# Substitutions in a nanobody modelled against LSm8

The target was the metazoan U6 snRNA-associated Sm-like protein LSm8.

Target sequence: MTSTLESYMNRMVNVVTGDGRIIVGLLKGFDQLINLVIEDAHERSYSETEGVLTTPLGLYIIRGENVAIIGEIDEELDKRVDLENVKAAPLAPIWIPQ

Starting nanobody, numbered sequentially along the chain: EVQLVESGGGLVQAGGSLRLFCAASGFSISDYLMAWLRQAPGKRREWVAMIFPDGTANYADSVKDRFTISRDNAKNTVSLQMNSLKPEDTAIYFCAAYSFPDPGEHEQKEHWGQGTQVTVSS

Structure prediction before any mutation:
């Protein structure tokens, strides 16, 4: 299982958390519990009325128990997306936070 | 008082070795991600090595196979063994500790040492 995550090392990833947050950045580390260390992380916040808000997080740790989805971002395609004009409903929490 | 104190830096010739130590006080490192970062003059601070609470270690490609990070939770210390040093390893090395945020929490605690200078002469 960790061999798949190894292929994401040093790549730009999109992490969807269980509480519905979208965290983007470079995967720099993980452990056997899939706790993630994301370098130069930022959060992307969606709304129906405004473009995507990006909030810098710097180096950010995501607990493995809170990882819902992880996927690689195609950096060239991502650069071509005009986030200021992307409008969508924010993602609802996937599970109830403790 | 929360504190991280680095030691072991110095001047060494290329090909040599150094071992850095980081002593933590005022908190337990047992539940923290512990890391070494470095900053060369005029450059951004960069990750060098990290070690998770379970002992899993990850390294920057530039130091892989040359550096080894270790933690001793009982002594509340972290170390970085640096072998086969190169002039490009010259930097201030910082020990850092990062807490794991709870689900739904945005805040993570960060603790930093003052840094220790490593200079590698050619």
């Amino acid at each position: 299982m960790t061999s798949t995550l190894e292929s994401y090392m040093n790549r730009m990833v999109n992490v969807v958390t269980g509480d519905g947050r979208i965290i983007v950045g470079l995967l720099k580390g993980f452990d056997q519990l899939i706790n993630l260390v994301i370098e130069d992380a930022h959060e992307r916040s969606y709304s129906e009325t405004e473009g995507v808000l990006t909030t810098p997080l710097g180096l950010y740790i995501i607990r493995g128990e809170n990882v819902a989805i992880i996927g690689e971002i195609d950096e060239e395609l991502d650069k071509r997306v005009d986030l200021e004009n992307v409008k969508a409903a924010p993602l609802a929490p996937i599970w109830i936070p403790q | 008082e929360v504190q991280l104190v680095e030691s072991g830096g110095g001047l060494v010739q290329a090909g040599g070795s150094l071992r850095l130590f980081c002593a933590a006080s005022g908190f337990s490192i047992s539940d923290y991600l512990m890391a070494w970062l470095r900053q060369a003059p005029g450059k951004r601070r960069e990750w060098v090595a990290m070690i998770f609470p379970d002992g899993t270690a990850n390294y920057a490609d530039s130091v892989k196979d040359r550096f080894t990070i270790s933690r001793d939770n009982a002594k509340n210390t972290v170390s970085l063994q640096m072998n086969s040093l190169k002039p490009e390893d010259t930097a201030i090395y910082f020990c850092a500790a990062y807490s794991f945020p709870d689900p739904g929490e945005h805040e993570q605690k960060e603790h930093w040492g003052q840094g220790t200078q490593v200079t590698v002469s050619s």

All structures and binding outcomes were computed from models of the complex, not measured.

## F52R

On this prediction, F52R made binding far weaker. In the binder's CDR2, F52 had rested against target G29, F30, D31, N35 and V37, whereas the arginine mutant could not be placed reliably. A flexible, charged side chain was probably a poor replacement for that flat ring.

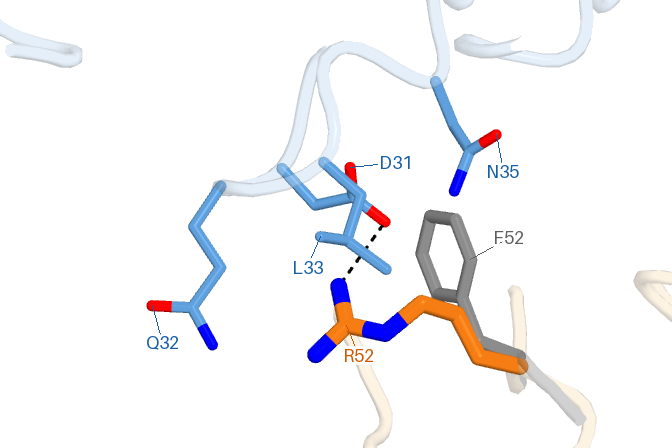
F52R near target D31, Q32 and N35, with the old binder overlaid on the new pose (old side chain gray, new orange, target blue). In every panel, a dashed line is a polar contact in that particular model; a bond that most other predictions lack is treated as absent in the text.

## Y98F

In the model, Y98F in CDR3 raised affinity. Both rings lay against target L59 and I61, so the contacts did not explain the gain, although removing a hydroxyl may have suited these nonpolar neighbours. This mutant became the parent sequence.

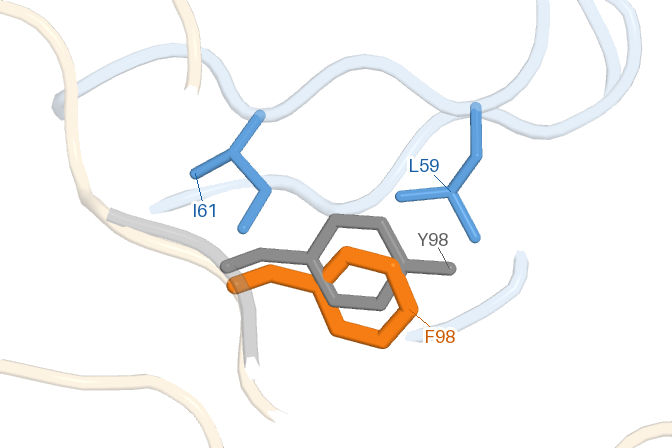
Y98F beside target L59 and I61.

## N58D

The computed effect of N58D in CDR2 was a large decrease in binding. The asparagine had touched target G29 and hydrogen-bonded to the F30 backbone, but the mutant had no dependable pose. Aspartate adds a charge and lacks the amide's hydrogen-bond donor, and either difference could have mattered.

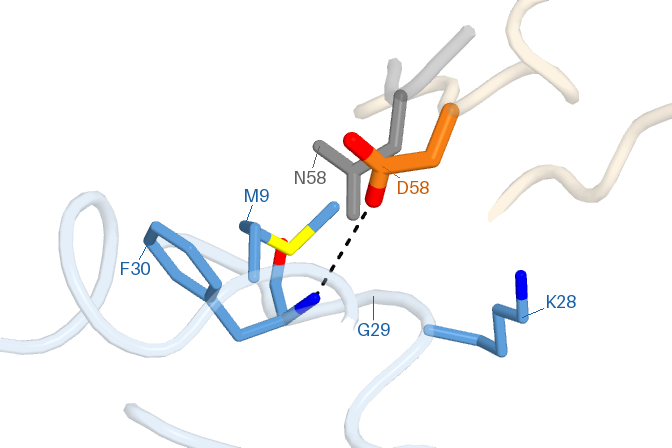
N58D with target M9, K28, G29 and F30.

## D102T

Tested in silico, D102T in CDR3 appeared neutral. Threonine gave up the salt bridge to target R63 and found no lasting partner, while binder F98, F100 and H106 each lost a contact. The salt bridge therefore seemed dispensable.

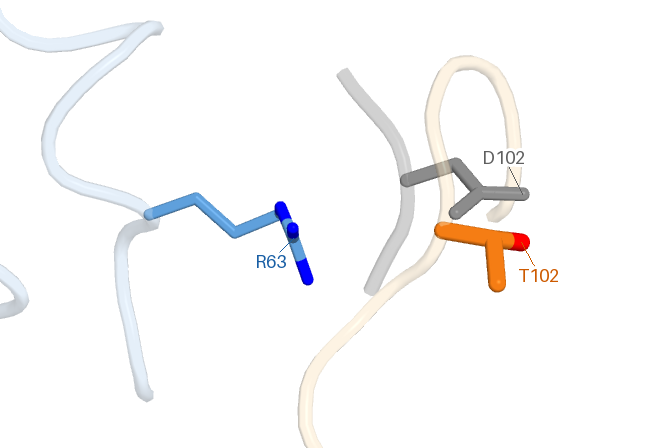
D102T near target R63.

## D102E

With D102E, the nanobody was expected to bind about as well as the parent sequence. The longer acid kept the salt bridge to target R63, although binder F98 lost contact with target I61. Aspartate was retained.

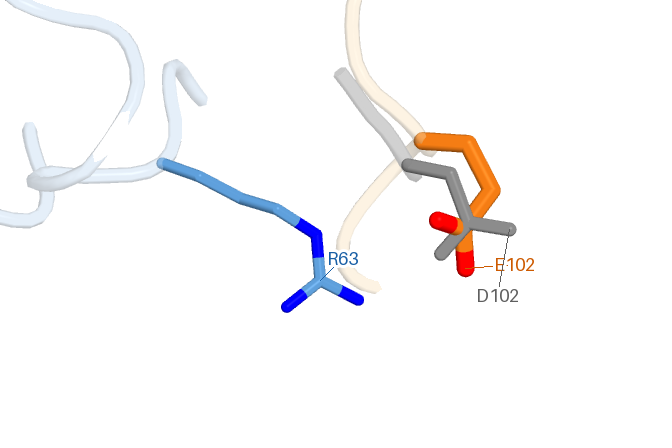
D102E near target R63.

## F100E

F100E in CDR3 was predicted to reduce affinity. The ring had covered target N35, I61 and R63. Glutamate formed a salt bridge with R63 and hydrogen bonds to its backbone and to target N66, but sat near the like charge of target E65. Binder D102 lost its own bridge to R63, and P101 and H106 also lost contacts. The new polar bonds apparently could not offset lost packing and possible repulsion.

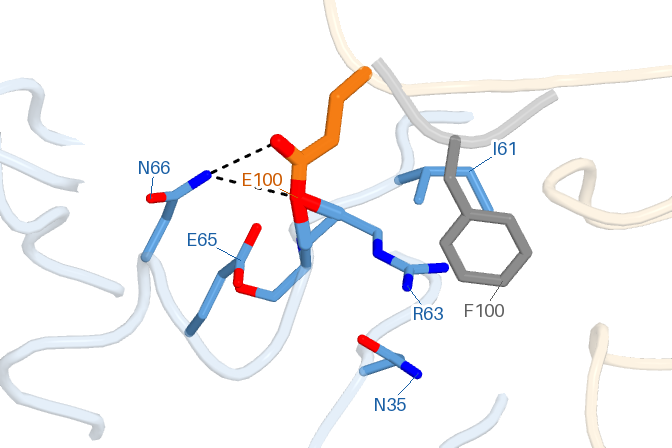
F100E among target N35, I61, R63, E65 and N66.

## P101L

According to the prediction, P101L in CDR3 left binding essentially unchanged. Proline's backbone hydrogen bond to target R63 gave way to packing against Y60 and a main-chain bond with I61, plausibly because leucine has the backbone NH that proline lacks. Binder P103 also reached target P97, but contacts lost at binder L33 and F100 may have cancelled these gains.

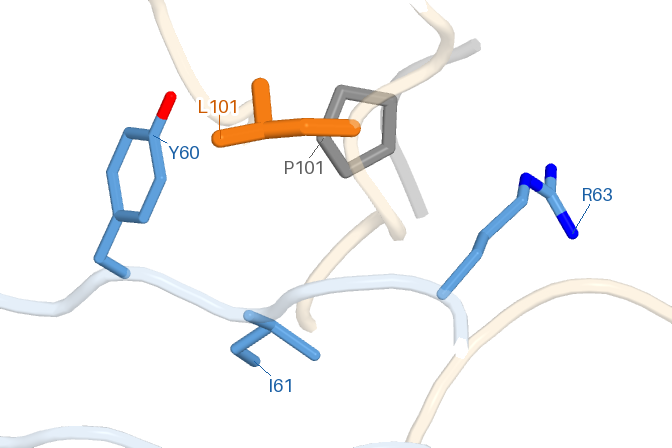
P101L beside target Y60, I61 and R63.

## P101Y

Modelled binding after P101Y moved neither up nor down appreciably. Like leucine, tyrosine exchanged the bond to target R63 for contact with Y60 and backbone pairing with I61. Binder D31 gained a salt bridge to target R63, while binder R44 lost one to target D40, and binder N58 and F100 each shed a contact. Proline stayed in the parent sequence.

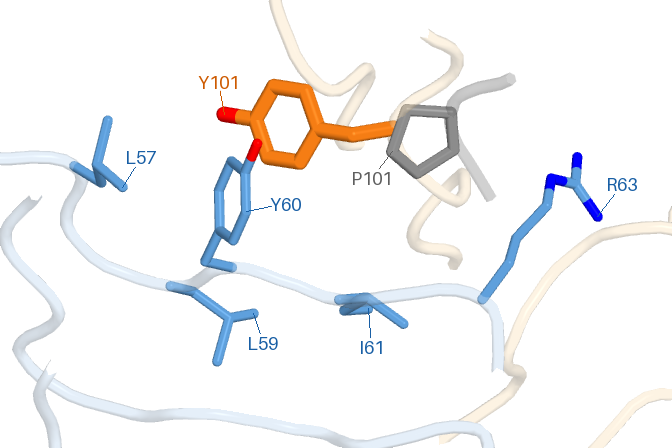
P101Y with target L59, Y60, I61 and R63.

## L33E and F52Y

The calculated result of combining L33E in CDR1 with F52Y was a steep fall in binding. Binder L33 had contacted target V37 and I61, and F52 the patch around target F30, but the mutant's position was uncertain. A charge beside nonpolar residues or a crowded hydroxyl could have been responsible; the pair did not separate them.

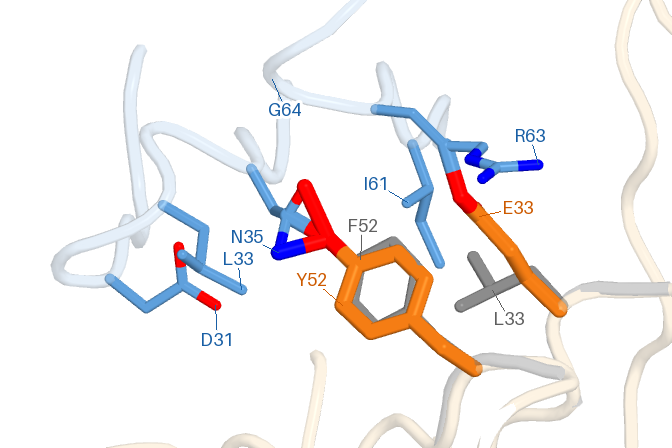
L33E and F52Y near target D31, N35, I61 and R63, with the old binder overlaid on the new pose.

## Q108Y

Examined computationally, Q108Y in CDR3 made little difference. Glutamine had hydrogen-bonded to the backbones of target L59 and I61 and leaned on Y60 and I61. Tyrosine kept only the L59 bond and lay against L59 and I61. Binder L33 lost its packing and F100 a hydrogen bond, while D54 met target D31. The new packing may have balanced the losses.

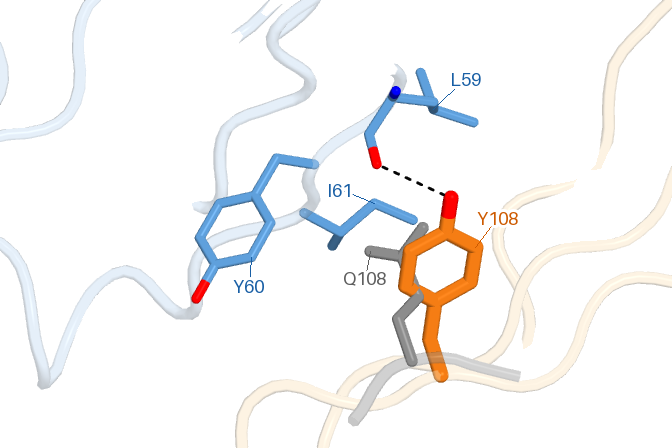
Q108Y beside target L59, Y60 and I61.

## N58S

N58S was predicted to make binding much weaker. Serine only grazed target M9, K28 and G29 and lacked asparagine's hydrogen bond to the F30 backbone. Binder P101 also lost its bond to target R63. Serine was probably too short, which, together with N58D, suggested that the bond to F30 was important.

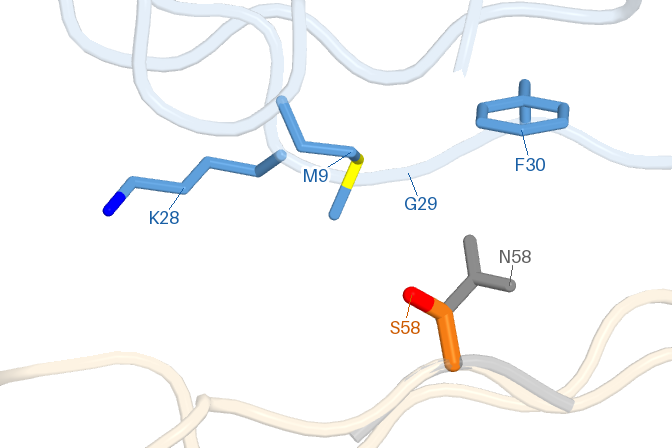
N58S with target M9, K28, G29 and F30.

## Q108R

In the model, Q108R held binding about level with the parent sequence. Arginine behaved like tyrosine, keeping the hydrogen bond to target L59, losing that to I61, and packing against both. The position seemed tolerant of different large side chains able to donate a hydrogen bond, and glutamine was kept.

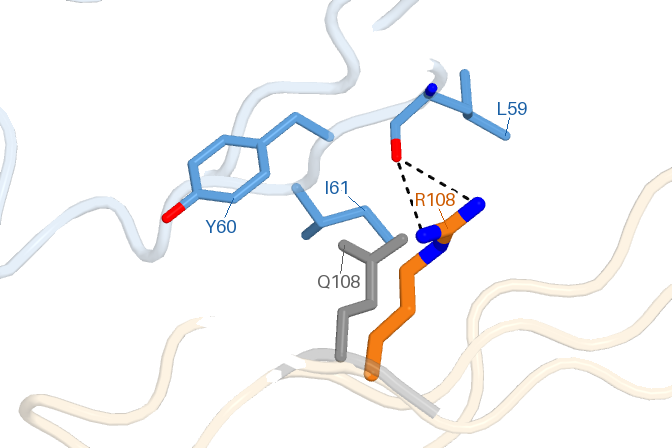
Q108R beside target L59, Y60 and I61.

## E107K

The computed effect of E107K in CDR3 was an increase in binding. Glutamate had made no persistent contact, whereas lysine hydrogen-bonded to the backbone of target L57 and lay against Y60. Its terminal amine and long aliphatic stem likely suited these partners, outweighing a lost contact between binder L33 and target V37. E107K joined Y98F in the parent sequence.

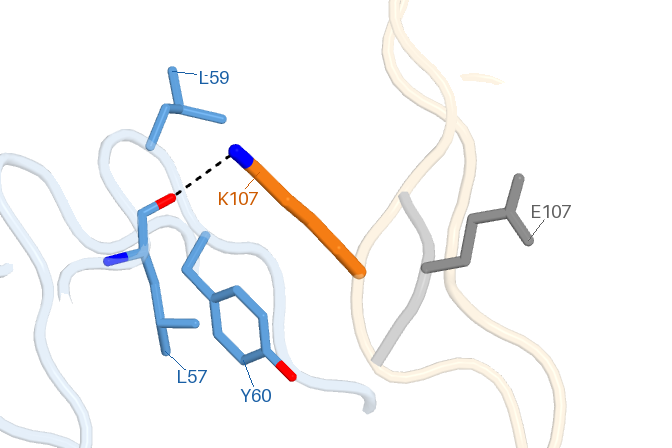
E107K near target L57, L59 and Y60.

## N58Y and P101V

Tested together in silico, N58Y and P101V improved binding. Y58 preserved asparagine's hydrogen bond to the target F30 backbone and extended its packing from G29 to M9 and F30. V101 added target Y60 to proline's contact with I61, paired with the backbones of I61 and R63, and bonded through its main chain to N66.

Elsewhere, binder D31 gained a salt bridge to target R63, and binder L33 and D54 gained packing, while R44, W47 and M50 each lost a contact. Broader packing and fuller backbone pairing may both have helped, but neither substitution was tested alone. Both were carried forward.

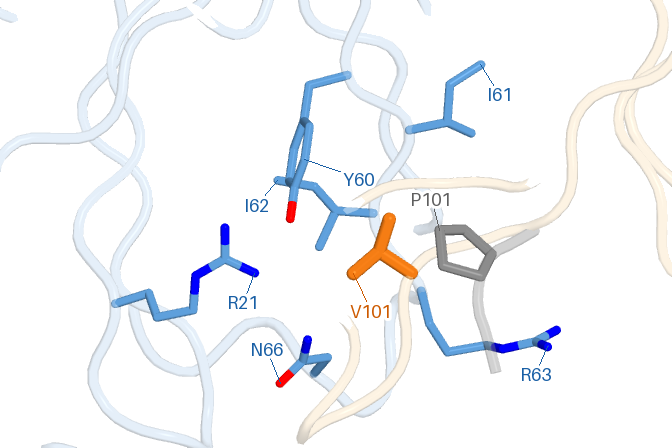
P101V among target Y60, I61, R63 and N66.

## Y58W and S99V

With Y58W and S99V, the nanobody was expected to bind far more loosely. Tryptophan reproduced tyrosine's contacts with target M9, G29 and F30, and CDR3 residue 99 only brushed target I61 before and after. Binder D54 and V101 lost hydrogen bonds to target Q32 and N66, and F100 left target I62, although binder L33, H106 and Q108 gained packing. Added bulk may have shifted the loops, but the contacts did not clearly explain so large a loss or assign it to either substitution.

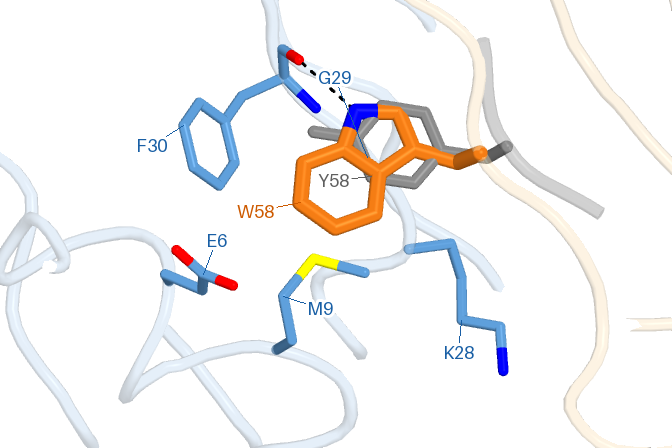
Y58W with target M9, K28, G29 and F30.

## F100Y and G104F

The CDR3 pair F100Y and G104F was predicted to reduce affinity greatly. Y100 kept contact with target N35, I61 and R63 but not I62. F104 lost glycine's backbone hydrogen bond to target D19 and made no stable contact in return. Binder V101 and E105 also lost backbone bonds to target N66 and R21. The loop may have needed glycine's flexibility, though the added hydroxyl could also have contributed.

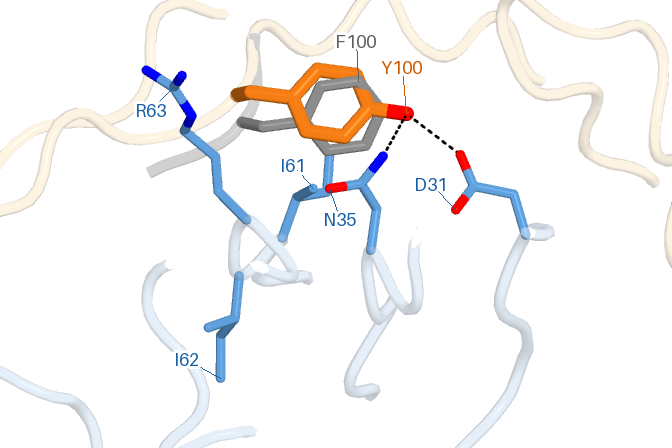
F100Y among target N35, I61, I62 and R63.

## The design carrying N58Y, Y98F, P101V and E107K

The best design combined these four substitutions. It ranked far above the starting nanobody in predicted binding, and its interface was modelled with confidence.

Final sequence: EVQLVESGGGLVQAGGSLRLFCAASGFSISDYLMAWLRQAPGKRREWVAMIFPDGTAYYADSVKDRFTISRDNAKNTVSLQMNSLKPEDTAIYFCAAFSFVDPGEHKQKEHWGQGTQVTVSS

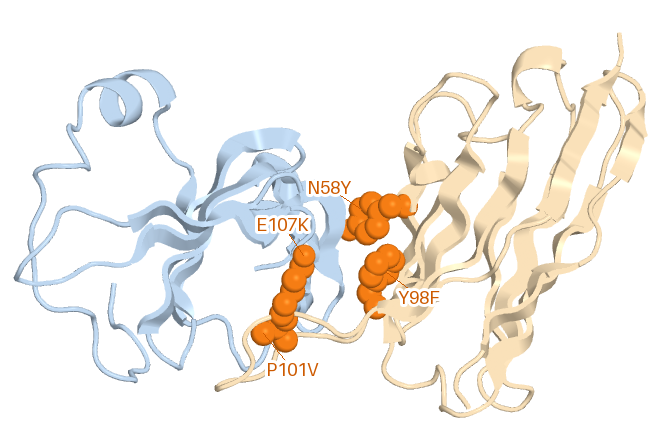
The final complex, with LSm8 pale blue, the nanobody pale orange and the substituted side chains as orange spheres.

The predictions favoured a binder that covered two strand surfaces of LSm8 and hydrogen-bonded to their backbones. Around target G29 and F30, this meant phenylalanine at binder position 52 and, at 58, a hydrogen-bond donor able to reach F30, which was tyrosine in the best design. Along target L57 to R63, it meant phenylalanines at binder positions 98 and 100, lysine at 107, and backbone pairing at 101, supplied by valine alongside Y58. Positions 102 and 108 tolerated the alternatives tried.

The models disfavoured arginine at 52, aspartate or serine at 58, and glutamate at 100, even with target R63 nearby. They also disfavoured, as pairs, L33E with F52Y, Y58W with S99V, and F100Y with G104F.